# An antibody Fv against an AlpA family phage regulatory protein

The target, an AlpA family phage regulatory protein from Acidithiobacillus: MDNRLLDVEALAPLLCLAPRTLYNKLCSDPTTLPPRVKVPGTRGPRWRMSDVQDWFEALPLDTRPADLAVPAKRPGRRRKTA

The starting Fv: VH: QVQLVQSGAEVKKPGASVKVSCKASGYTFTDYDISWVRQAPGQGLEWMGVIWTDGDTEYAQKLQGRVTMTTDTSTSTAYMELRSLRSDDTAVYYCARDNGFLLDVWGQGTTVTVSS VL: DIQMTQSPSSLSASVGDRVTITCRASEDVSKELSWYQQKPGKAPKLLIYAASILQTGVPSRFSGSGSGTDFTLTISSLQPEDFATYYCQQSLSNSTFGQGTKLEIK

Folding the sequences together gives this model.
């Protein structure tokens, strides 16, 4: 179990975000982020690595209808050749 | 509009207590912490402490034991009580909305004067 | 406690000047640093957070930089409404403010 504490600068790259983007999400839409933890004596946002890992594992897979060509009613979803 | 409205000015004698209220409107009160900051006449800002959304508190070490911060979520109101007042507690007391790394909305301030 | 020291304590400048105010932390605070403006008789106003991110509605002539222990607030072209006292605040450990920098017009 990994109980390291992360700040914004440490978490942002794990989410493939710039730190500025992570701060903006904290201000505007924090529900899209791993849950923060309270740390006594600390005010800045902090995350426990194990909670971040649990959050990753809870993300839904981007599962598409398996291997089937989209029926004719969806012709614009063809794979691009370029 | 997001706003914090504080209770009116207070005049107290040394040894008394004061309780300042801070009523929030225009946002979901339980989504943000509340920090309290004071400013003595002609002096800088001094952070006093924070109350988290779940009611947990953390106080500046110099005030530990004399300050109590509470909230009433049914009225969207935060309170700060300072006990055993001294003349150097004369200040303007502010509440501020706190998201953990910034104080973006401030109350108008409450002047507390402690004099013999 | 982390002490925050601002320089200068006061300065005079003319409209149009470039103004630089510094803030030094006694310990590494990473980018957990914000800047506030306070005009006489008014509550403080947030300008910058995370050392360099401009708060919504703050004019672009304000900018912040720094990391660790040394931070700078810059006003690129001073305007009459920028008369105020400026405070830095660290939020790494039990939040503390700098002592303030009073900016006056010449």
């Amino acid at each position: 179990m990994d109980n390291r504490l992360l700040d914004v600068e440490a978490l942002a790259p794990l989410l493939c975000l710039a730190p500025r983007t992570l701060y903006n999400k904290l201000c505007s839409d924090p529900t899209t982020l791993p849950p923060r933890v309270k740390v006594p004596g600390t005010r800045g946002p902090r995350w426990r690595m194990s909670d971040v890992q649990d959050w990753f594992e809870a993300l839904p897979l981007d599962t598409r209808p398996a291997d089937l060509a989209v029926p004719a009613k969806r012709p614009g979803r063809r794979r691009k050749t370029a | 509009q997001v706003q914090l409205v504080q209770s009116g000015a207070e005049v107290k004698k040394p040894g008394a207590s004061v309780k300042v209220s801070c009523k929030a409107s225009g946002y979901t009160f339980t989504d943000y912490d509340i920090s309290w900051v004071r400013q003595a006449p002609g002096q800088g800002l001094e952070w006093m402490g924070v109350i988290w959304t779940d009611g947990d508190t953390e106080y500046a070490q110099k005030l530990q034991g004399r300050v109590t911060m509470t909230t009433d979520t049914s009225t969207s109101t935060a309170y700060m009580e300072l006990r055993s007042l001294r003349s150097d507690d004369t200040a303007v007391y502010y509440c501020a909305r706190d998201n953990g790394f910034l104080l973006d909305v401030w109350g108008q301030g409450t002047t507390v004067t402690v004099s013999s | 406690d982390i002490q925050m020291t601002q320089s200068p304590s006061s300065l005079s400048a003319s409209v149009g000047d470039r103004v630089t105010i510094t803030c030094r932390a006694s310990e590494d605070v990473s980018k957990e640093l914000s800047w506030y403006q306070q005009k006489p008789g008014k509550a403080p106003k947030l300008l910058i957070y995370a050392a360099s991110i401009l708060q919504t509605g703050v004019p672009s002539r304000f900018s912040g930089s720094g990391s660790g222990t040394d931070f700078t607030l810059t006003i690129s072209s001073l305007q009459p409404e920028d008369f105020a006292t400026y405070y830095c605040q660290q939020s790494l450990s039990n939040s503390t403010f700098g002592q303030g920098t009073k900016l006056e017009i010449k």

The site combines a target loop region, running from Arg36 to Arg46, with a helical face that includes Arg20, Tyr23, Leu26 and Cys27. Binder residues are always marked heavy or light, and numbering is sequential along each chain rather than by an antibody scheme. All structures and binding effects here are computed predictions, not experimental findings. Each step edits the incumbent, the best design so far, and is judged against it.

## Around target Gly41 and Arg43

Q: Heavy Val50, in CDR-H2, rests against target Arg43. How does heavy V50I alter recognition of the target?

A: Predicted recognition worsens, so valine stays. The variant cannot be placed reliably on the target, and crowding by the extra methyl group is only a guess.

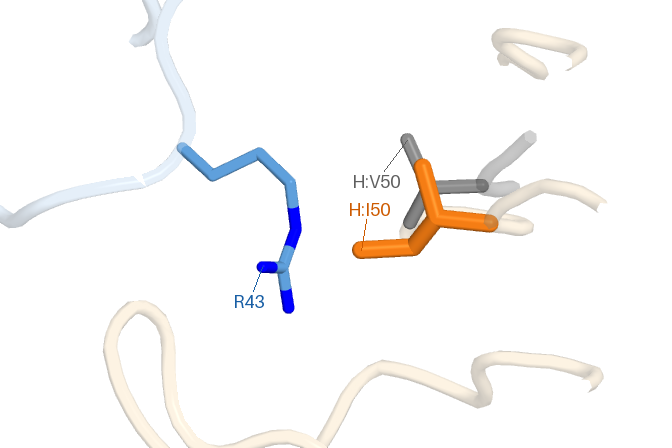
Heavy V50I beside target Arg43, with the old side chain gray, the new one orange and the target blue. Each close-up shows one of several predicted models, with close polar atoms joined by dashes; some don't hold up in repeat predictions, and the text doesn't count them.

Q: Light Asn94, in CDR-L3, lies against target Gly41, and their backbones share a hydrogen bond. What is the verdict on light N94H?

A: Beneficial, by prediction, and the edit joins the incumbent. Histidine keeps the same contacts, while light Ser93 loses its hydrogen bond to target Gly41. The ring may cover the glycine better, but the contacts do not explain the gain.

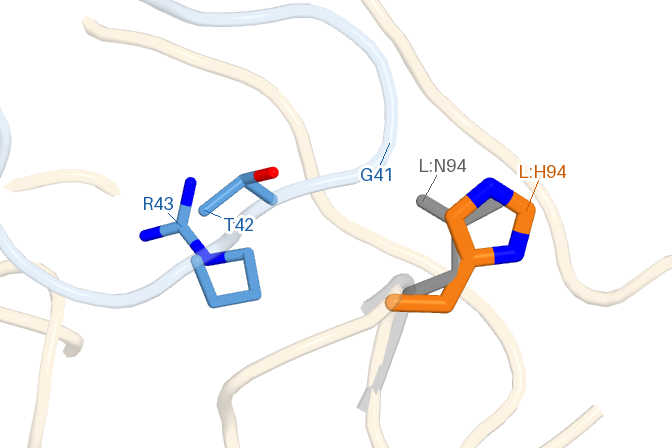
Light N94H with target Gly41, Thr42 and Arg43.

## The helical face and the neighbouring loop

Q: Light Ile53, in CDR-L2, sits against target Arg20 and Tyr23. True or false: light I53V would cost some binding.

A: True, predicted binding is lost, and isoleucine stays. Valine reaches target Arg20 but no longer Tyr23, which suggests that isoleucine's extra carbon provides useful contact with the tyrosine.

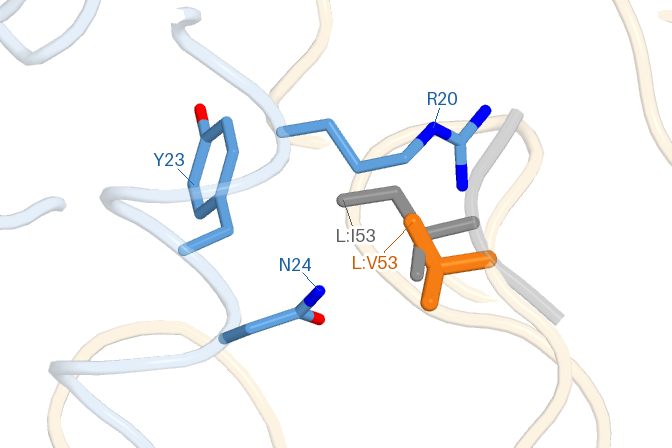
Light I53V with target Arg20, Tyr23 and Asn24.

Q: Heavy Asn99, in CDR-H3, hydrogen-bonds through its backbone to target Arg36, while light Ser93 only grazes target Gly41. How does heavy N99V + light S93Q affect the thermodynamic favourability of binding?

A: Computed favourability goes down, and neither edit is kept. With no dependable structure and both edits made together, the loss cannot be assigned to either.

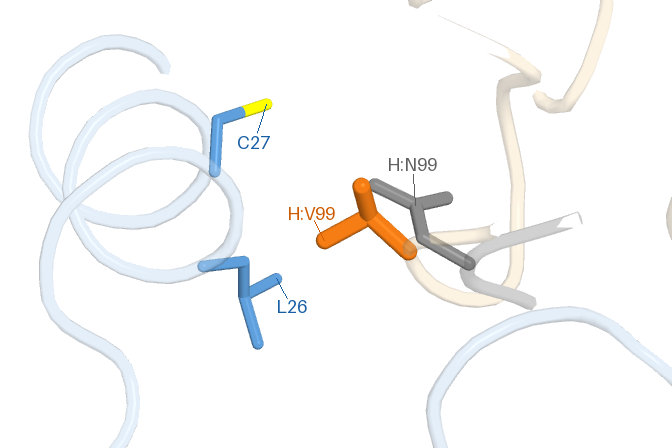
Heavy N99V with target Leu26 and Cys27.

Q: Heavy Asp33, in CDR-H1, forms a salt bridge with target Arg43, and light Ser93 still just brushes target Gly41. Is heavy D33E + light S93G harmful or helpful to the complex?

A: Helpful, as modelled, and both edits are carried forward. Heavy Glu33 keeps the salt bridge. The backbone of target Arg43 now hydrogen-bonds to those of light Gly93 and Leu92 instead of light Ser91. Glycine's flexibility may let the loop resettle, or glutamate's reach may suit the arginine; this step cannot separate them.

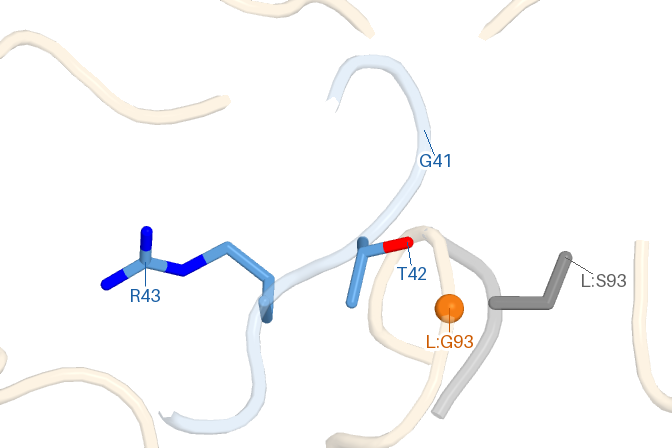
Light S93G with target Gly41, Thr42 and Arg43.

## Along the helix, from target Arg20 to Cys27

Q: Heavy Asn99 still makes its backbone hydrogen bond to target Arg36. What does heavy N99I do to recognition?

A: Predicted recognition worsens sharply, and the incumbent stands. Yet isoleucine keeps that bond and adds contact with target Cys27, while heavy Tyr32 meets target Pro30 and light Tyr49 meets target Tyr23. These gains do not explain the loss. Possibly a side chain branched so near the backbone strains CDR-H3.

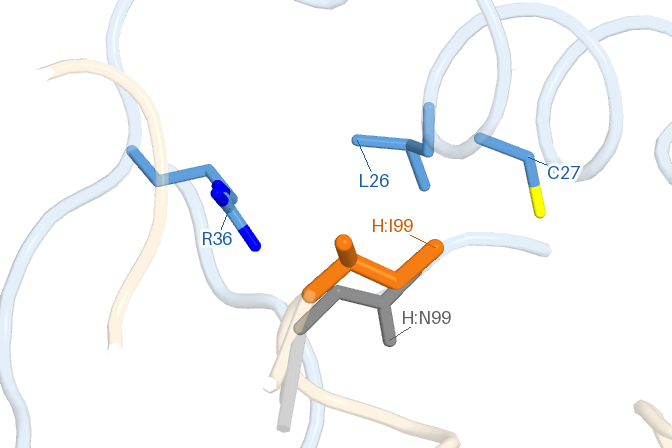
Heavy N99I with target Leu26, Cys27 and Arg36.

Q: Light Ser52, in CDR-L2, hydrogen-bonds to target Arg20 in the incumbent. What is the verdict on light S52K?

A: Strongly detrimental to predicted binding, so serine stays. Lysine loses the hydrogen bond and hardly meets target Arg20. Bringing a positive charge near an arginine probably adds to the cost.

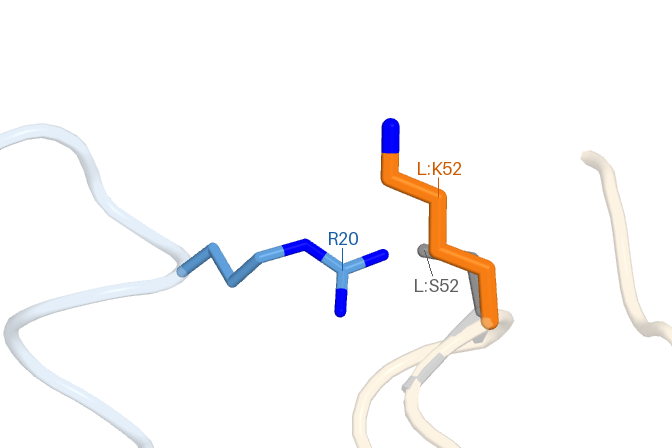
Light S52K with target Arg20.

Q: Light Ile53 leans on target Arg20 and Tyr23. True or false: light I53T would give up some binding.

A: True, modelled binding weakens, and the edit is dropped. Threonine makes only glancing contact with target Arg20 and Asn24. Like valine, it loses target Tyr23, again suggesting that this patch suits a longer nonpolar side chain.

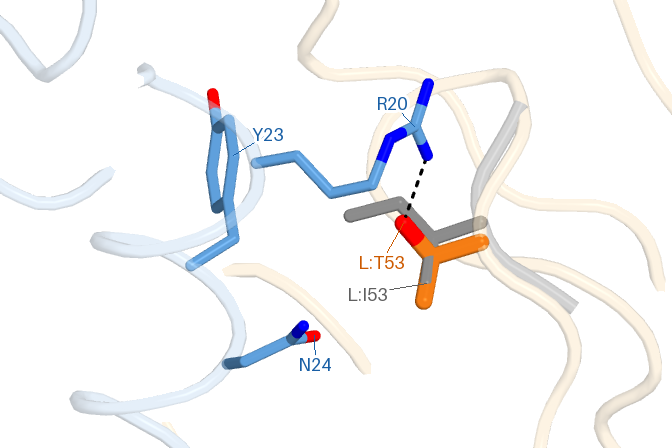
Light I53T with target Arg20, Tyr23 and Asn24.

## Where the CDR3 loops meet the target

Q: Light Leu92, in CDR-L3, shares a backbone hydrogen bond with target Arg43. How does light L92H affect the favourability of binding?

A: Computed favourability rises greatly, making this the incumbent. Histidine hydrogen-bonds to target Arg46 in place of the earlier backbone bond, and light Tyr49 loses a hydrogen bond to target Asn24. A polar side chain plausibly suits these charged surroundings better than leucine does.

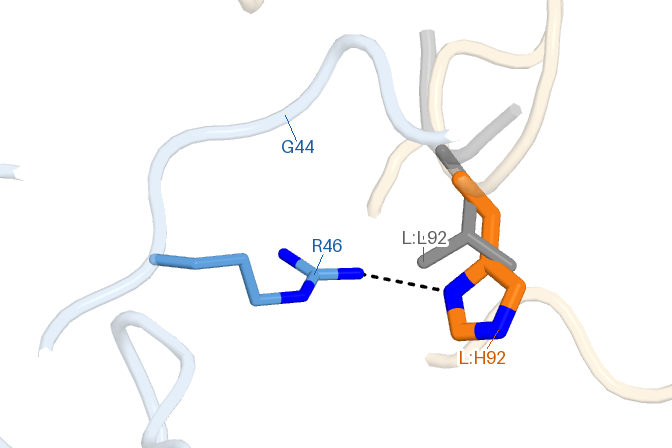
Light L92H with target Gly44 and Arg46.

Q: In this incumbent, the backbone of heavy Asn99 remains bonded to target Arg36. Is heavy N99I harmful or helpful here?

A: Harmful, by prediction, so asparagine stays. Isoleucine again keeps the bond and touches target Cys27. Hydrogen bonds also return between light Tyr49 and target Asn24, and between the backbones of light Ser91 and target Arg43. Every variant with a branched hydrophobic residue here has fared worse, hinting at a cost in loop shape that contacts do not reveal.

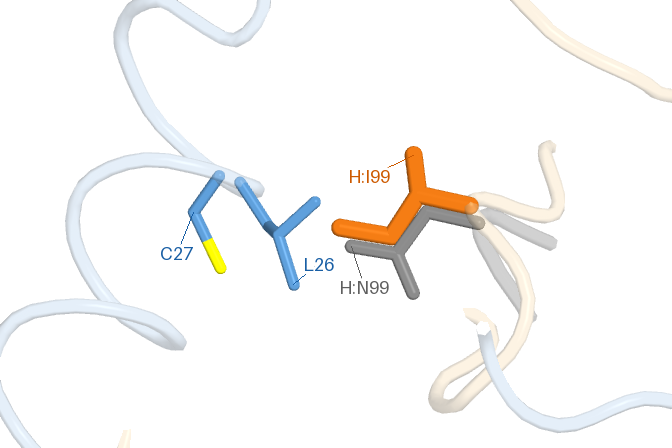
Heavy N99I with target Leu26 and Cys27.

## The light chain near target Asp7 and Arg46

Q: Light Ser30, in CDR-L1, lies just within reach of target Asp7 and Glu9. How does light S30R alter recognition?

A: Predicted recognition is essentially unchanged, and the incumbent stands. Arginine does form a salt bridge with target Asp7. At the interface's edge, the cost of shedding water and ordering a long side chain may cancel that attraction.

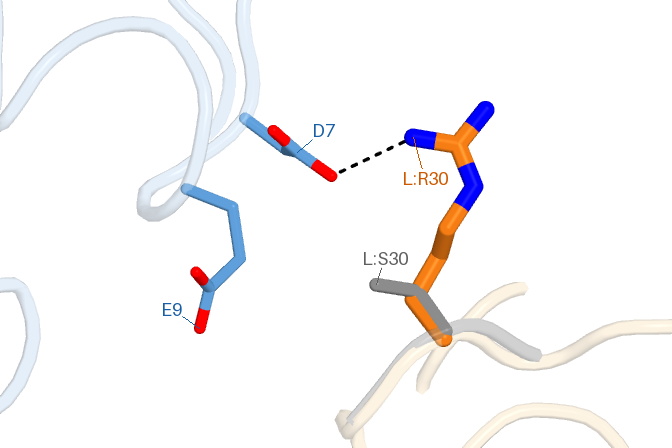
Light S30R with target Asp7 and Glu9.

Q: Light Ser91, in CDR-L3, bonds backbone to backbone with target Gly44. What is the verdict on light S91T?

A: Neutral, as computed, so serine stays. Threonine keeps that bond and adds both packing and a backbone hydrogen bond with target Arg43. There seems to be room for its methyl group, but little reward.

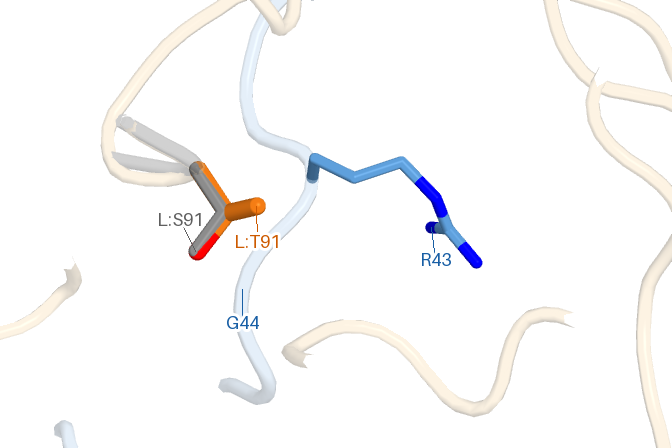
Light S91T with target Arg43 and Gly44.

Q: Light His92 hydrogen-bonds to target Arg46. True or false: light H92S would cost some binding.

A: False; predicted binding is retained, though histidine remains in the incumbent. Serine only skims target Gly41, Thr42, Arg43 and Arg46, while light Ser91 regains its backbone bond to target Arg43. Histidine's hydrogen bond therefore looks dispensable. The earlier gain may owe more to removing leucine, or the restored backbone bond may compensate.

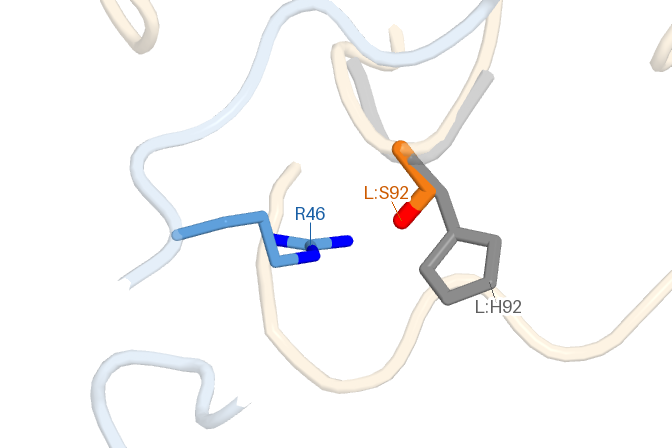
Light H92S with target Arg46.

Q: Light Glu32, in CDR-L1, forms a salt bridge with target Arg46. How does light E32R affect the favourability of binding?

A: Computed favourability falls steeply, and glutamate stays. No trustworthy bound arrangement emerges, but the likely cause is that reversing the charge turns attraction to target Arg46 into repulsion.

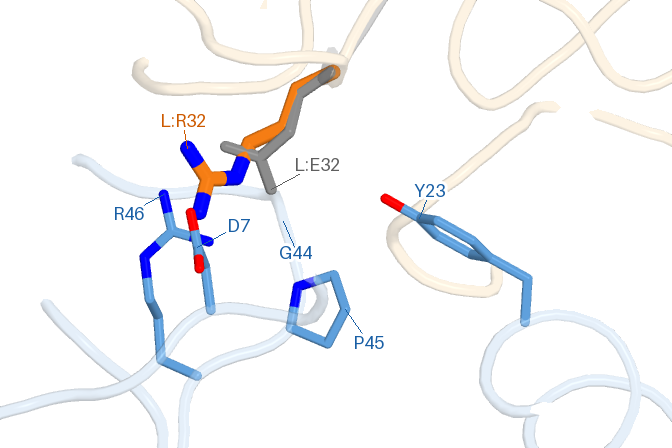
Light E32R, laid onto the earlier design's pose, with target Asp7, Tyr23, Gly44, Pro45 and Arg46.

## The light chain across helix and loop

Q: Light Ile53 contacts target Arg20 and Tyr23, and light Ser91 shares a backbone bond with target Gly44. Is light I53V + light S91T harmful or helpful?

A: Neither; the prediction is roughly neutral, and the incumbent stands. Valine again loses target Tyr23, and threonine again adds its contacts with target Arg43. These may offset the loss, but threonine alone was neutral, and the incumbent has changed since valine was tried alone.

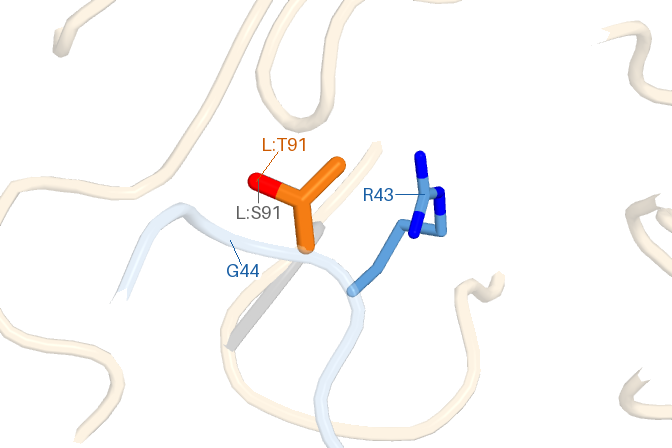
Light S91T with target Arg43 and Gly44.

## The whole interface

The best design carries heavy D33E + light L92H + light S93G + light N94H. It is predicted to bind far better than the start, with a confidently modelled interface.

Its sequence: VH: QVQLVQSGAEVKKPGASVKVSCKASGYTFTDYEISWVRQAPGQGLEWMGVIWTDGDTEYAQKLQGRVTMTTDTSTSTAYMELRSLRSDDTAVYYCARDNGFLLDVWGQGTTVTVSS VL: DIQMTQSPSSLSASVGDRVTITCRASEDVSKELSWYQQKPGKAPKLLIYAASILQTGVPSRFSGSGSGTDFTLTISSLQPEDFATYYCQQSHGHSTFGQGTKLEIK

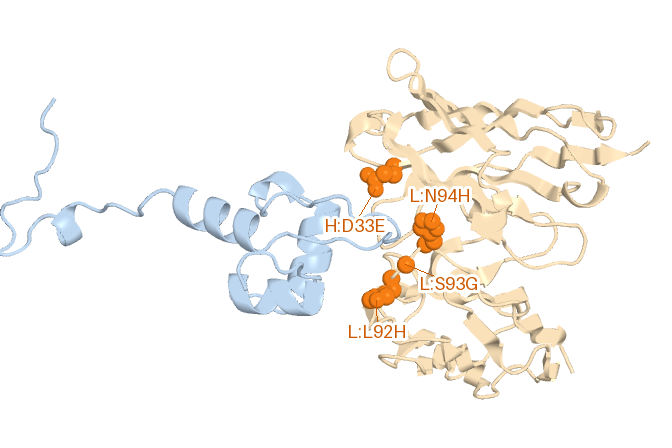
The final complex, with the target pale blue, the binder pale orange and side chains that differ from the start as orange spheres.

What does this target want? The predictions favour acids facing its basic loop: heavy Glu33 and Asp98 at target Arg43, heavy Asp54 and Asp56 at target Lys38, and light Glu32 at target Arg46. Of these charges, only the last is tested by reversal. Heavy Gly100 and light Ser91, Gly93 and His94 hold the same loop through backbone hydrogen bonds, and light position 92 does well with a polar residue, histidine or serine.

On the helix, the models favour nonpolar cover. Heavy Phe101, never edited, spans target Tyr23, Leu26 and Cys27, while light Ala50 and Ile53 also meet target Tyr23.

The predictions argue against positive charge at light positions 32 and 52, isoleucine at heavy positions 50 and 99, and shortening light Ile53 on its own. They favour a side chain that suits its surroundings over one that merely adds contacts.